# Reading a nanobody interface on ribosomal protein S21

The target is a protein from Alphaproteobacteria annotated as 30S ribosomal protein S21, and the sequence here may be just one domain of it. The binding site combines an extended N-terminal stretch, the helix that follows it and a neighboring patch that includes short strands.

Target sequence: MSIVFKQDPYTIAMVMDLVKAEKKKALSMREWKHRLAGYGYAIKDTDQGMVLETLPHRVAICTLPEQLSH

Starting nanobody (VHH): EVQLVESGGGVVQPGGSLRLSCAASGFTSEFYHYFWYRQAAGIERELIASISRGGTTNYADSVKGRFTISRDNSENTMYLQMNSLRAEDTGLYYCVKRMLEWFRGGFPGYTDHWGQGTLVTVSS

Predicted structure:
């Protein structure tokens, strides 16, 4: 069994499910960002919304739904 | 050990229906996607339907309106309802569970787990 590393909508959808699940567990925006860092993700705040990035190189993978910015 | 077992294949006349099942066991990840692929002789495998963890579905144009993917979370089972079957639907049907994998640093990855396939034959 080999791990596949390519950008596709199914992988991005699964990552978004993880991001949303961790937000439900978090008590604050700071805790949410900390939890995501544990998975190797960061959130970049931009004037057009939040962008989810992979660490350590901060490669953008998608924008987050606006309702998650609180 | 993870395992996917397809069932429900068989011989059916054009215009008929079949319901395929895919029983998943041994999986522990919360983040996944299910797919049905099919393969006719001499042709590359074709992705025909997908369903997300949250229930969002997608279909290939060749099956849209005729096939329905669904799942039952309480039994870890995925289904493909196939209606209005045609001769060109003949082939080996595989269920696939894609699991989110990650590691510190780098682009997110996945692994695909494939069943052995169930044969569907549509003939008069």
């Amino acid at each position: 069994m080999s791990i596949v590393f390519k950008q596709d909508p199914y992988t991005i959808a699964m990552v978004m499910d993880l991001v949303k699940a961790e937000k439900k567990k978090a008590l604050s925006m700071r805790e949410w960002k900390h939890r995501l860092a544990g998975y190797g993700y960061a959130i970049k705040d931009t004037d057009q919304g939040m962008v989810l990035e992979t660490l350590p190189h901060r490669v953008a993978i998608c924008t987050l739904p606006e309702q998650l910015s609180h | 050990e993870v395992q996917l077992v397809e069932s429900g294949g068989g011989v059916v006349q054009p215009g008929g229906s079949l319901r395929l099942s895919c029983a998943a066991s041994g999986f522990t990840s919360e983040f996944y996607h299910y797919f049905w692929y099919r393969q006719a002789a001499g042709i590359e495998r074709e992705l025909i339907a997908s369903i997300s963890r949250g229930g969002t579905t997608n279909y290939a144009d060749s099956v849209k309106g005729r096939f329905t993917i669904s799942r039952d979370n309480s039994e870890n089972t995925m289904y493909l309802q196939m209606n209005s079957l045609r001769a060109e639907d003949t082939g080996l049907y595989y269920c696939v569970k894609r699991m989110l994998e990650w590691f510190r640093g780098g682009f997110p990855g996945y692994t695909d787990h494939w069943g052995q396939g169930t044969l569907v034959t549509v003939s008069s």

None of these binders has been made or tested, so all structures and binding effects are predictions. Residues are numbered sequentially along each chain, without an antibody numbering scheme. Every swap is in the nanobody, and each variant is built from and compared with the working design, the best one so far.

## CDR1 on the helix, CDR3 alongside

Q: What does Phe31→Thr do in CDR1?

A: It is predicted to diminish binding, so Phe31 stays. The phenyl ring lies against Asp17, Leu18 and Ala21 of the target helix, while the threonine variant cannot be placed reliably. A small, polar side chain probably covers too little of this surface.

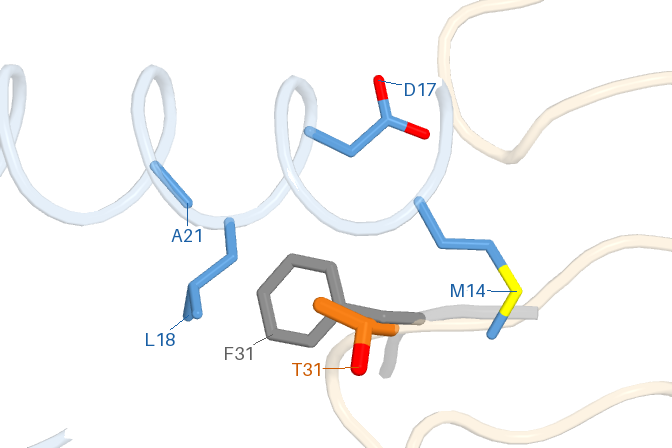
Phe31→Thr, with the old side chain in gray, the new one in orange, and target Met14, Asp17, Leu18 and Ala21 in blue. Each close-up shows one of several predicted models, with close polar atoms joined by dashes; the text counts only contacts that most of the models share.

Q: What comes of adding a hydroxyl in CDR3 with Phe107→Tyr?

A: Predicted affinity is about the same, and the swap is not kept. Phenylalanine touches target Lys6, Gln7 and Ile61, whereas tyrosine rests on Val59 and Ile61. The exchange of neighbors appears to be an even trade.

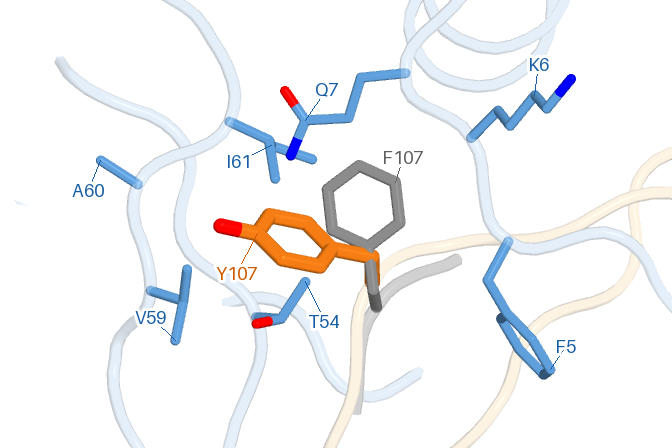
Phe107→Tyr near target Lys6, Gln7, Val59 and Ile61.

Q: How does His33→Phe/Pro108→Phe, spanning CDR1 and CDR3, fare?

A: It ranks lower and is set aside. In the working design, His33 meets target Tyr10, and Pro108 nestles among target Thr11, Val15, Tyr41 and Ile61. The variant has no dependable bound model. A phenyl ring may be too bulky for the proline's niche, though either swap could be responsible.

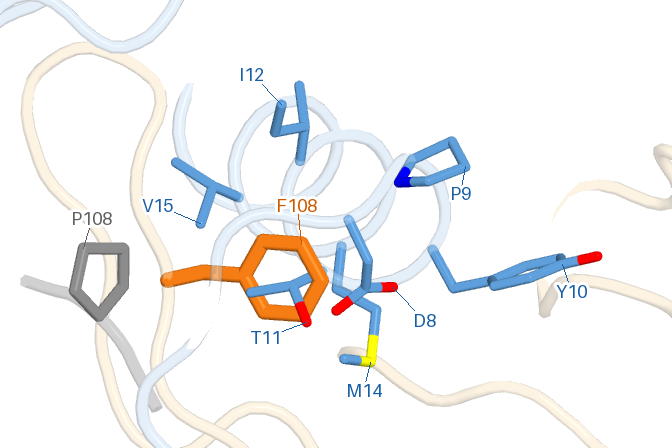
Pro108→Phe, with the variant laid onto the earlier design's pose, near target Thr11, Ile12 and Val15.

Q: What about His33→Val alone?

A: This variant is predicted to bind more tightly and becomes the working design. Valine keeps the contact with target Tyr10 and adds Met14. Its branched hydrocarbon side chain plausibly suits these largely nonpolar neighbors better than polar histidine does.

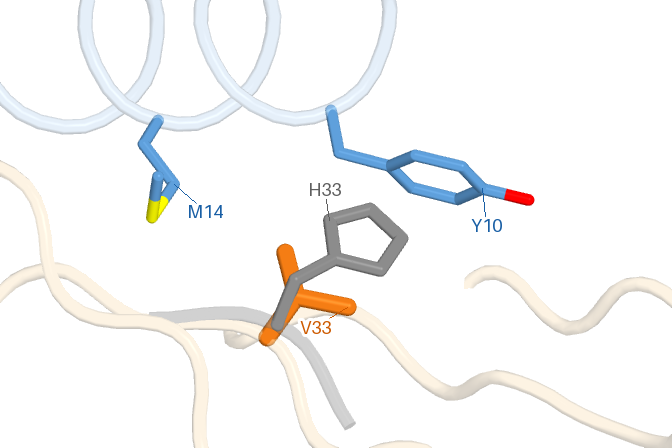
His33→Val beside target Tyr10 and Met14.

## The middle of CDR3

Q: What happens with Phe103→Pro/Phe107→Leu?

A: The pair is predicted to stabilize the complex, and both swaps carry forward. Phe103 only grazes target Phe5 and Tyr39, but proline settles against Gly40, Tyr41 and Thr54. Position 107 moves from target Ile61 to Phe5 and Gln7, and the binder's Trp102 picks up target Gly38. Proline restricts the backbone and may hold the loop in a useful shape, although neither swap is assessed alone.

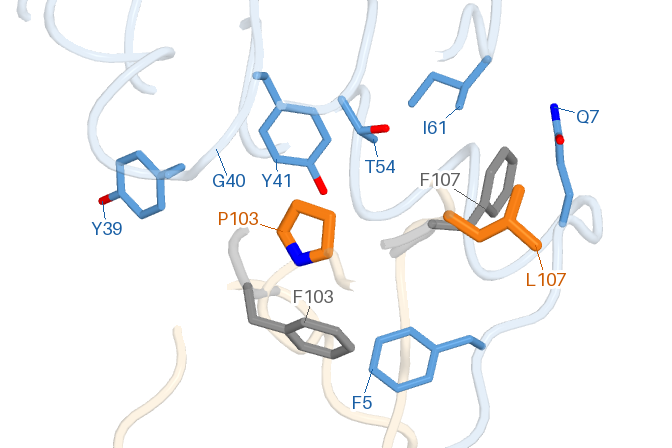
Phe103→Pro/Phe107→Leu among target Phe5, Gln7, Gly40, Tyr41, Thr54 and Ile61.

Q: How does the same loop respond to Gly106→Tyr/Gly109→Ile?

A: Predicted affinity is far lower, so both glycines remain. The Gly106 backbone hydrogen-bonds to target Thr54, whereas tyrosine merely brushes Gly38, Tyr39 and Gly40. Ile109 presses on target Val4, which Gly109 only skims. The nanobody shifts, gaining contacts with target Tyr10, Asp17 and Leu18 but losing packing at Val15, Gly38 and Gly40. The loop may need the compactness or flexibility of one or both glycines.

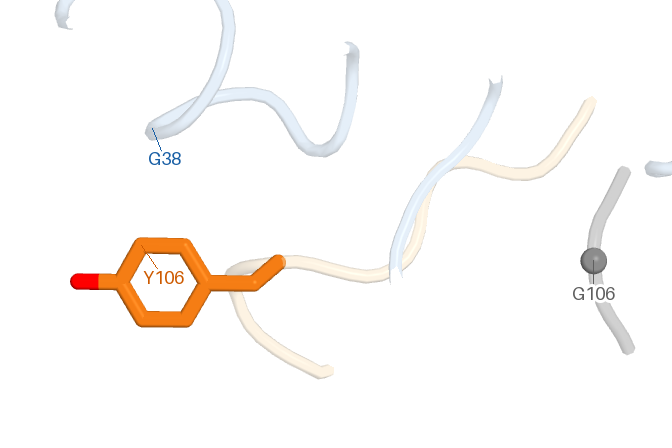
Gly106→Tyr near target Gly38, with the old binder laid onto the new pose.

## Around the target's Met14 and Leu18

Q: Where does Phe31→His/Arg104→Ile, in CDR1 and CDR3, rank?

A: It ranks lower and is dropped. His31 retains target Leu18 but lets go of Asp17 and Ala21. Arg104 leans on target Phe5, while isoleucine finds no lasting partner. Both positions lose packing, so either could explain the result.

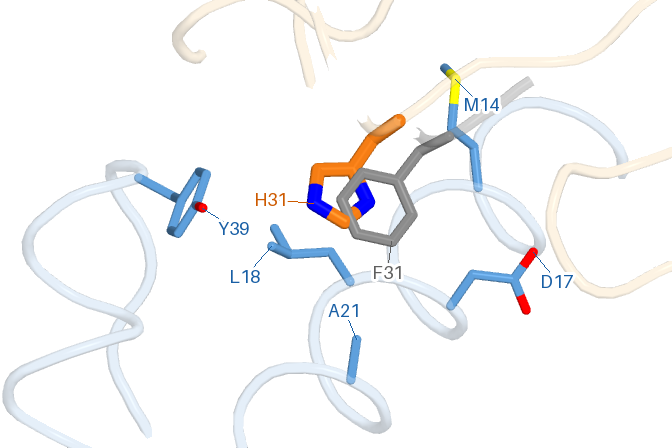
Phe31→His facing target Asp17, Leu18 and Ala21.

Q: What is the effect of a negative charge in CDR1, through Tyr32→Asp?

A: Predicted binding is essentially unchanged, and Tyr32 is retained. Either side chain makes only glancing contact with target Met14, suggesting a peripheral position. Elsewhere, binder Thr111 gains target Ile3, while binder Leu107 and Pro108 lose target Gln7 and Ile61, respectively.

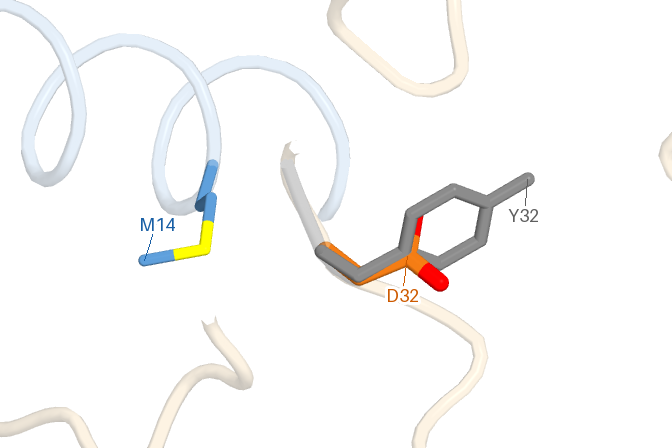
Tyr32→Asp next to target Met14.

Q: What does Leu100→Lys/Gly106→Ala do in CDR3?

A: It is predicted to destabilize the complex greatly, and neither swap is kept. Leu100 normally covers target Met14, Val15 and Leu18, and the Gly106 backbone bonds to target Thr54. No trustworthy pose emerges for the variant. Burying lysine's charge in a hydrophobic patch would be costly, and alanine could strain the loop, but the two effects cannot be separated here.

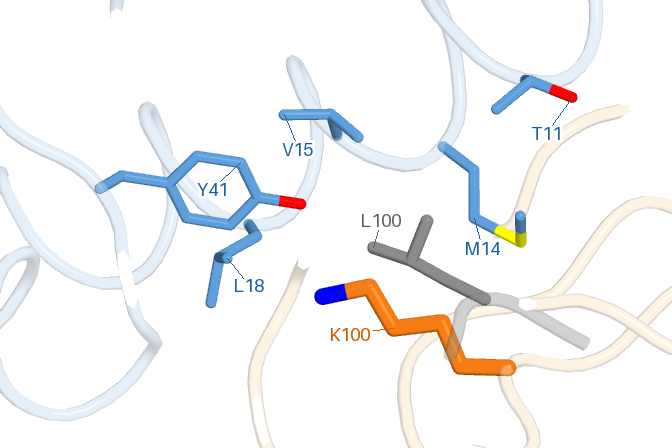
Leu100→Lys with target Met14, Val15, Leu18 and Tyr41.

Q: How about aromatic rings in CDR1 and CDR3, with Val33→Tyr/Thr111→Trp?

A: The variant ranks about level with the working design, which stays as it is. Tyr33 touches target Tyr10 and Met14 just as valine does, so this position seems able to house a ring. Thr111 lightly contacts target Ser2 and Ile3, and tryptophan, despite its size, forms nothing persistent.

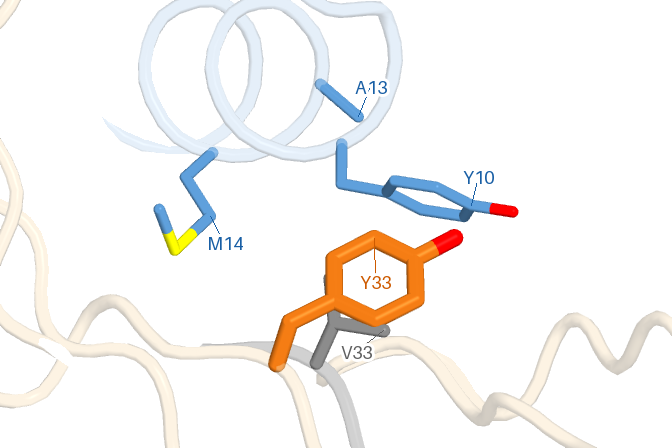
Val33→Tyr beside target Tyr10, Ala13 and Met14.

## The flanks of the site and the target's N-terminus

Q: What follows from Arg53→Gly/Trp102→Arg, in CDR2 and CDR3?

A: The combination is predicted to boost binding, and both swaps join the working design. Gly53 gives up most of arginine's contact with target Asp17, but the adjacent Gly54 now hydrogen-bonds to that aspartate through its backbone. Arg102 preserves tryptophan's packing against target Tyr39 and replaces the packing at Gly38 with a hydrogen bond to its backbone. Binder Thr111 also gains target Ile3, while Leu107 loses target Gln7. The new hydrogen bonds may account for the gain, though each swap's share is unknown.

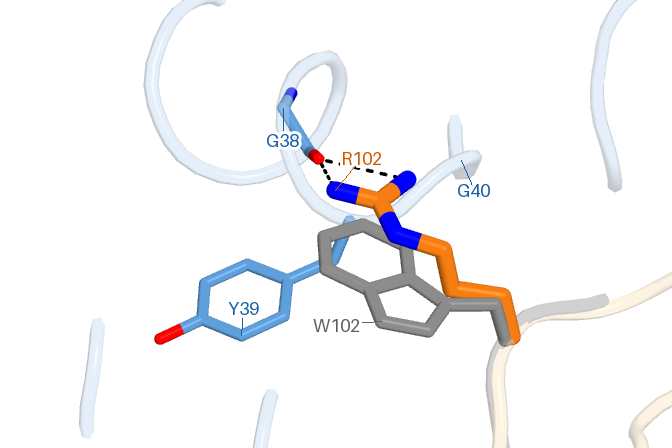
Trp102→Arg alongside target Gly38, Tyr39 and Gly40.

Q: How does Phe31→Tyr/Tyr110→Arg, in CDR1 and CDR3, compare?

A: It is predicted to bind more weakly and is not adopted. Tyr31 keeps phenylalanine's contacts and adds a hydrogen bond to target Glu22. Arg110 forms a salt bridge with target Asp8, but forfeits tyrosine's backbone pairing with Val4 and its packing against Val4 and Thr11. Other CDR3 contacts with target Ile3, Phe5 and Tyr39 also disappear. The polar gains apparently fail to repay a less well seated loop.

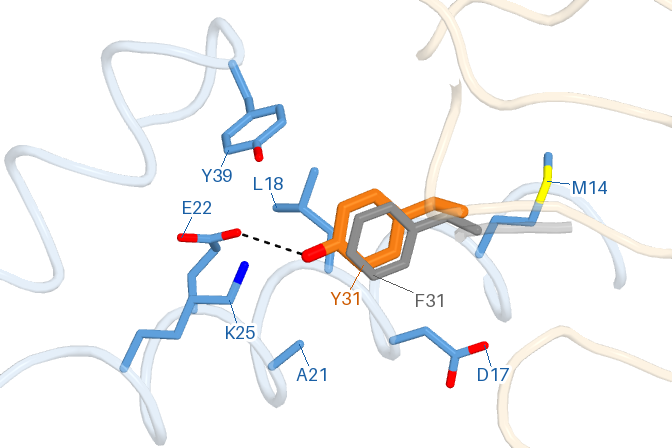
Phe31→Tyr near target Asp17, Leu18, Ala21 and Glu22.

Q: And Val33→Leu/Tyr110→Asn, in the same loops?

A: Predicted affinity is lower, so the working design stands. Leu33 meets target Tyr10 and Met14, as valine does. Asn110 hydrogen-bonds to target Thr11 but loses tyrosine's hold on Val4. The backbone bond from binder Pro108 to target Lys6 goes too, along with contacts at target Ile3 and Phe5. These losses point toward position 110 without clearing the leucine.

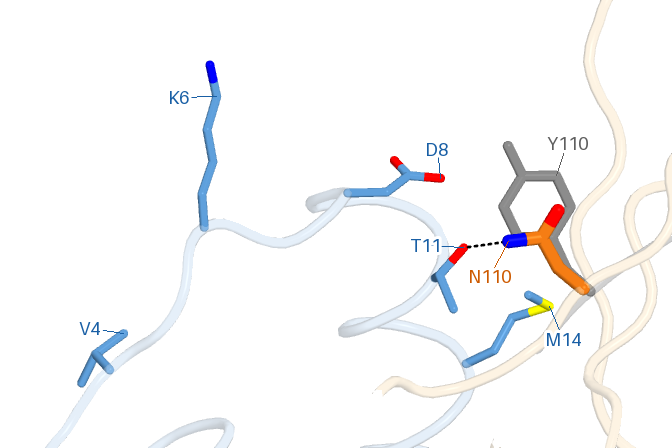
Tyr110→Asn among target Val4, Lys6, Asp8 and Thr11.

Q: What does CDR3 make of Gly106→Tyr/Tyr110→Leu?

A: This variant ranks far lower and is discarded. Tyr106 has no stable partner to replace glycine's bond to target Thr54, and Leu110 keeps target Thr11 but releases Val4. The nanobody repositions, finding new contacts such as Leu100 with target Tyr41, while Val33 leaves target Tyr10 and Gly54 loses its bond to target Asp17. Both variants carrying Tyr106 shift the pose, which suggests it disturbs the loop, although each has a second swap.

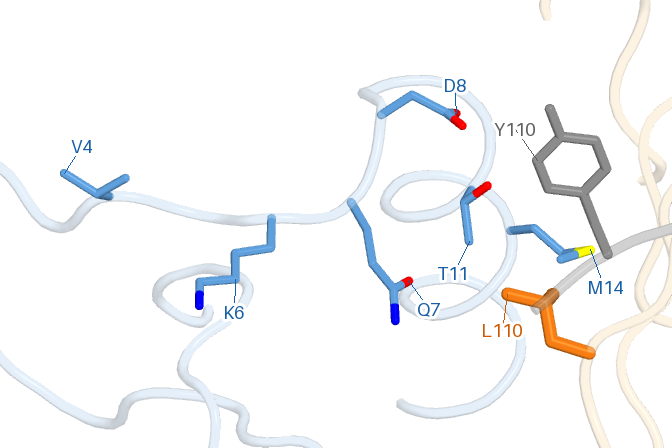
Tyr110→Leu near target Val4, Lys6 and Thr11.

## The helix face and the loops around it

Q: What does Leu100→Arg do by itself in CDR3?

A: It is predicted to diminish binding, and leucine stays. Arginine still reaches target Met14 and Leu18 but trades Val15 for Tyr39. Elsewhere, the binder gains contacts at target Tyr10 and Thr11 and loses others at Ile3, Phe5 and Lys6. Arginine's hydrocarbon stem can partly imitate leucine, but its charged tip, like lysine's, probably suits this greasy patch poorly.

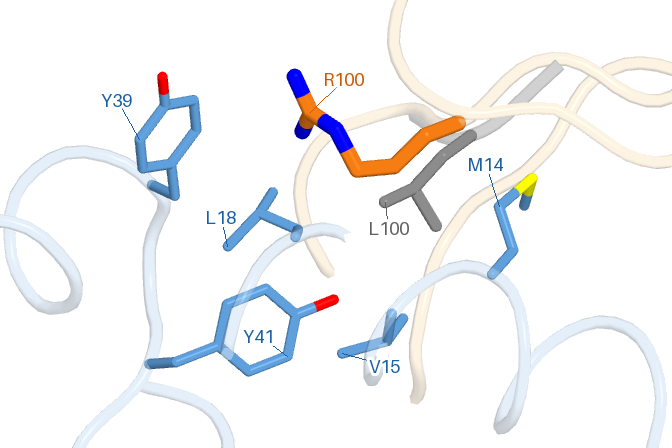
Leu100→Arg with target Met14, Val15, Leu18 and Tyr39.

Q: How does Ser52→Asn/Gly109→Pro, in CDR2 and CDR3, turn out?

A: It is predicted to bind much more weakly and is left behind. Like serine, Asn52 only skims target Asp17, adding a faint touch on Ala13. Pro109 loses glycine's light contact with target Ile3, Val4 and Phe5. Binder Ser50, Glu101 and Arg104 also part from target Tyr10, Ile3 and Phe5, respectively. Proline may forbid a backbone shape that CDR3 needs, though its effect is not isolated.

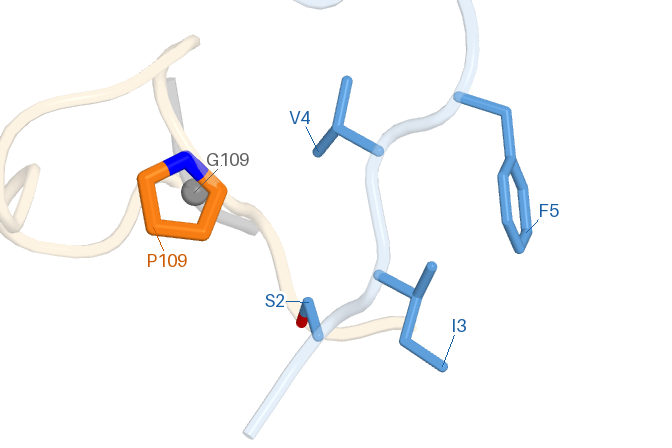
Gly109→Pro beside target Ser2, Ile3, Val4 and Phe5.

Q: What is the result of Val33→Leu/Ser52→Lys, in CDR1 and CDR2?

A: The pair ranks lower and is not carried forward. Leu33 again keeps target Tyr10 and Met14. Lys52 reaches further than serine, lying against target Ala13 and Asp17 and forming a salt bridge with the latter, while binder Arg98 gains a hydrogen bond to target Thr11. However, Gly54 loses its bond to target Asp17, and Arg102 comes off target Tyr39. Lysine may displace a more useful interaction, or leucine may fit less comfortably than its contacts suggest.

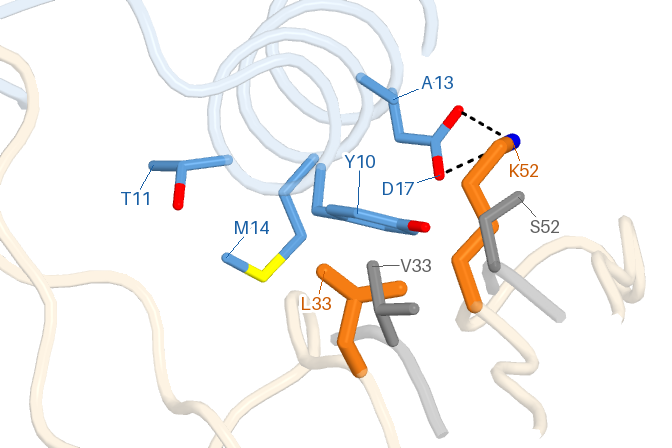
Val33→Leu/Ser52→Lys facing target Tyr10, Ala13, Met14 and Asp17.

## The whole interface

The best design overall carries His33→Val/Arg53→Gly/Trp102→Arg/Phe103→Pro/Phe107→Leu. It ranks far higher than the start, and its interface is predicted with confidence.

Final sequence: EVQLVESGGGVVQPGGSLRLSCAASGFTSEFYVYFWYRQAAGIERELIASISGGGTTNYADSVKGRFTISRDNSENTMYLQMNSLRAEDTGLYYCVKRMLERPRGGLPGYTDHWGQGTLVTVSS

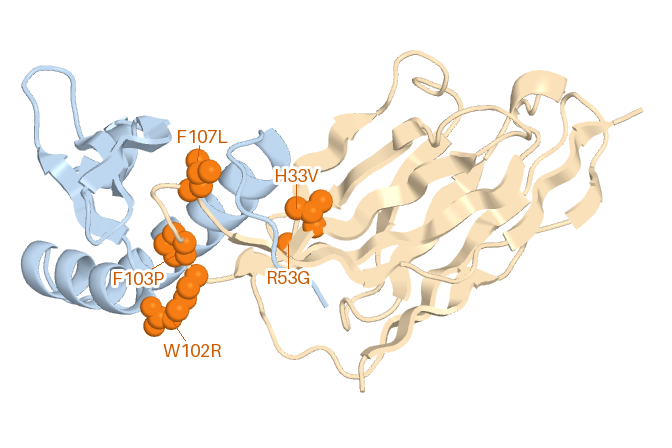
The final complex, with the target in pale blue, the binder in pale orange and the side chains that differ from the start as orange spheres.

Along the target helix, the predictions favor nonpolar cover: Phe31 over target Leu18 and Ala21, Leu100 on target Met14, Val15 and Leu18, and Val33 against target Tyr10 and Met14. Tyrosine also appears tolerated at position 33. Binder Phe35, Leu47 and Ser50 gather around target Tyr10, while Arg98 supplies a salt bridge to target Asp8.

Along the target's N-terminal stretch, they favor backbone pairing, from Tyr110 to target Val4 and from Pro108 to target Lys6. Two pairs of swaps are also favored, each supported only as a pair. Rigid Pro103 sits by target Tyr41 while aliphatic Leu107 meets target Phe5. Small Gly53 accompanies a backbone bond from Gly54 to target Asp17, while Arg102 hydrogen-bonds to target Gly38.

The predictions argue against threonine at binder position 31 and a positive charge at 100. Evidence from paired swaps also cautions against replacing Pro108 or Tyr110, and especially Gly106 or Gly109. A new salt bridge is no guarantee of a higher rank: the favored designs keep the helix covered and the backbone hydrogen bonds intact.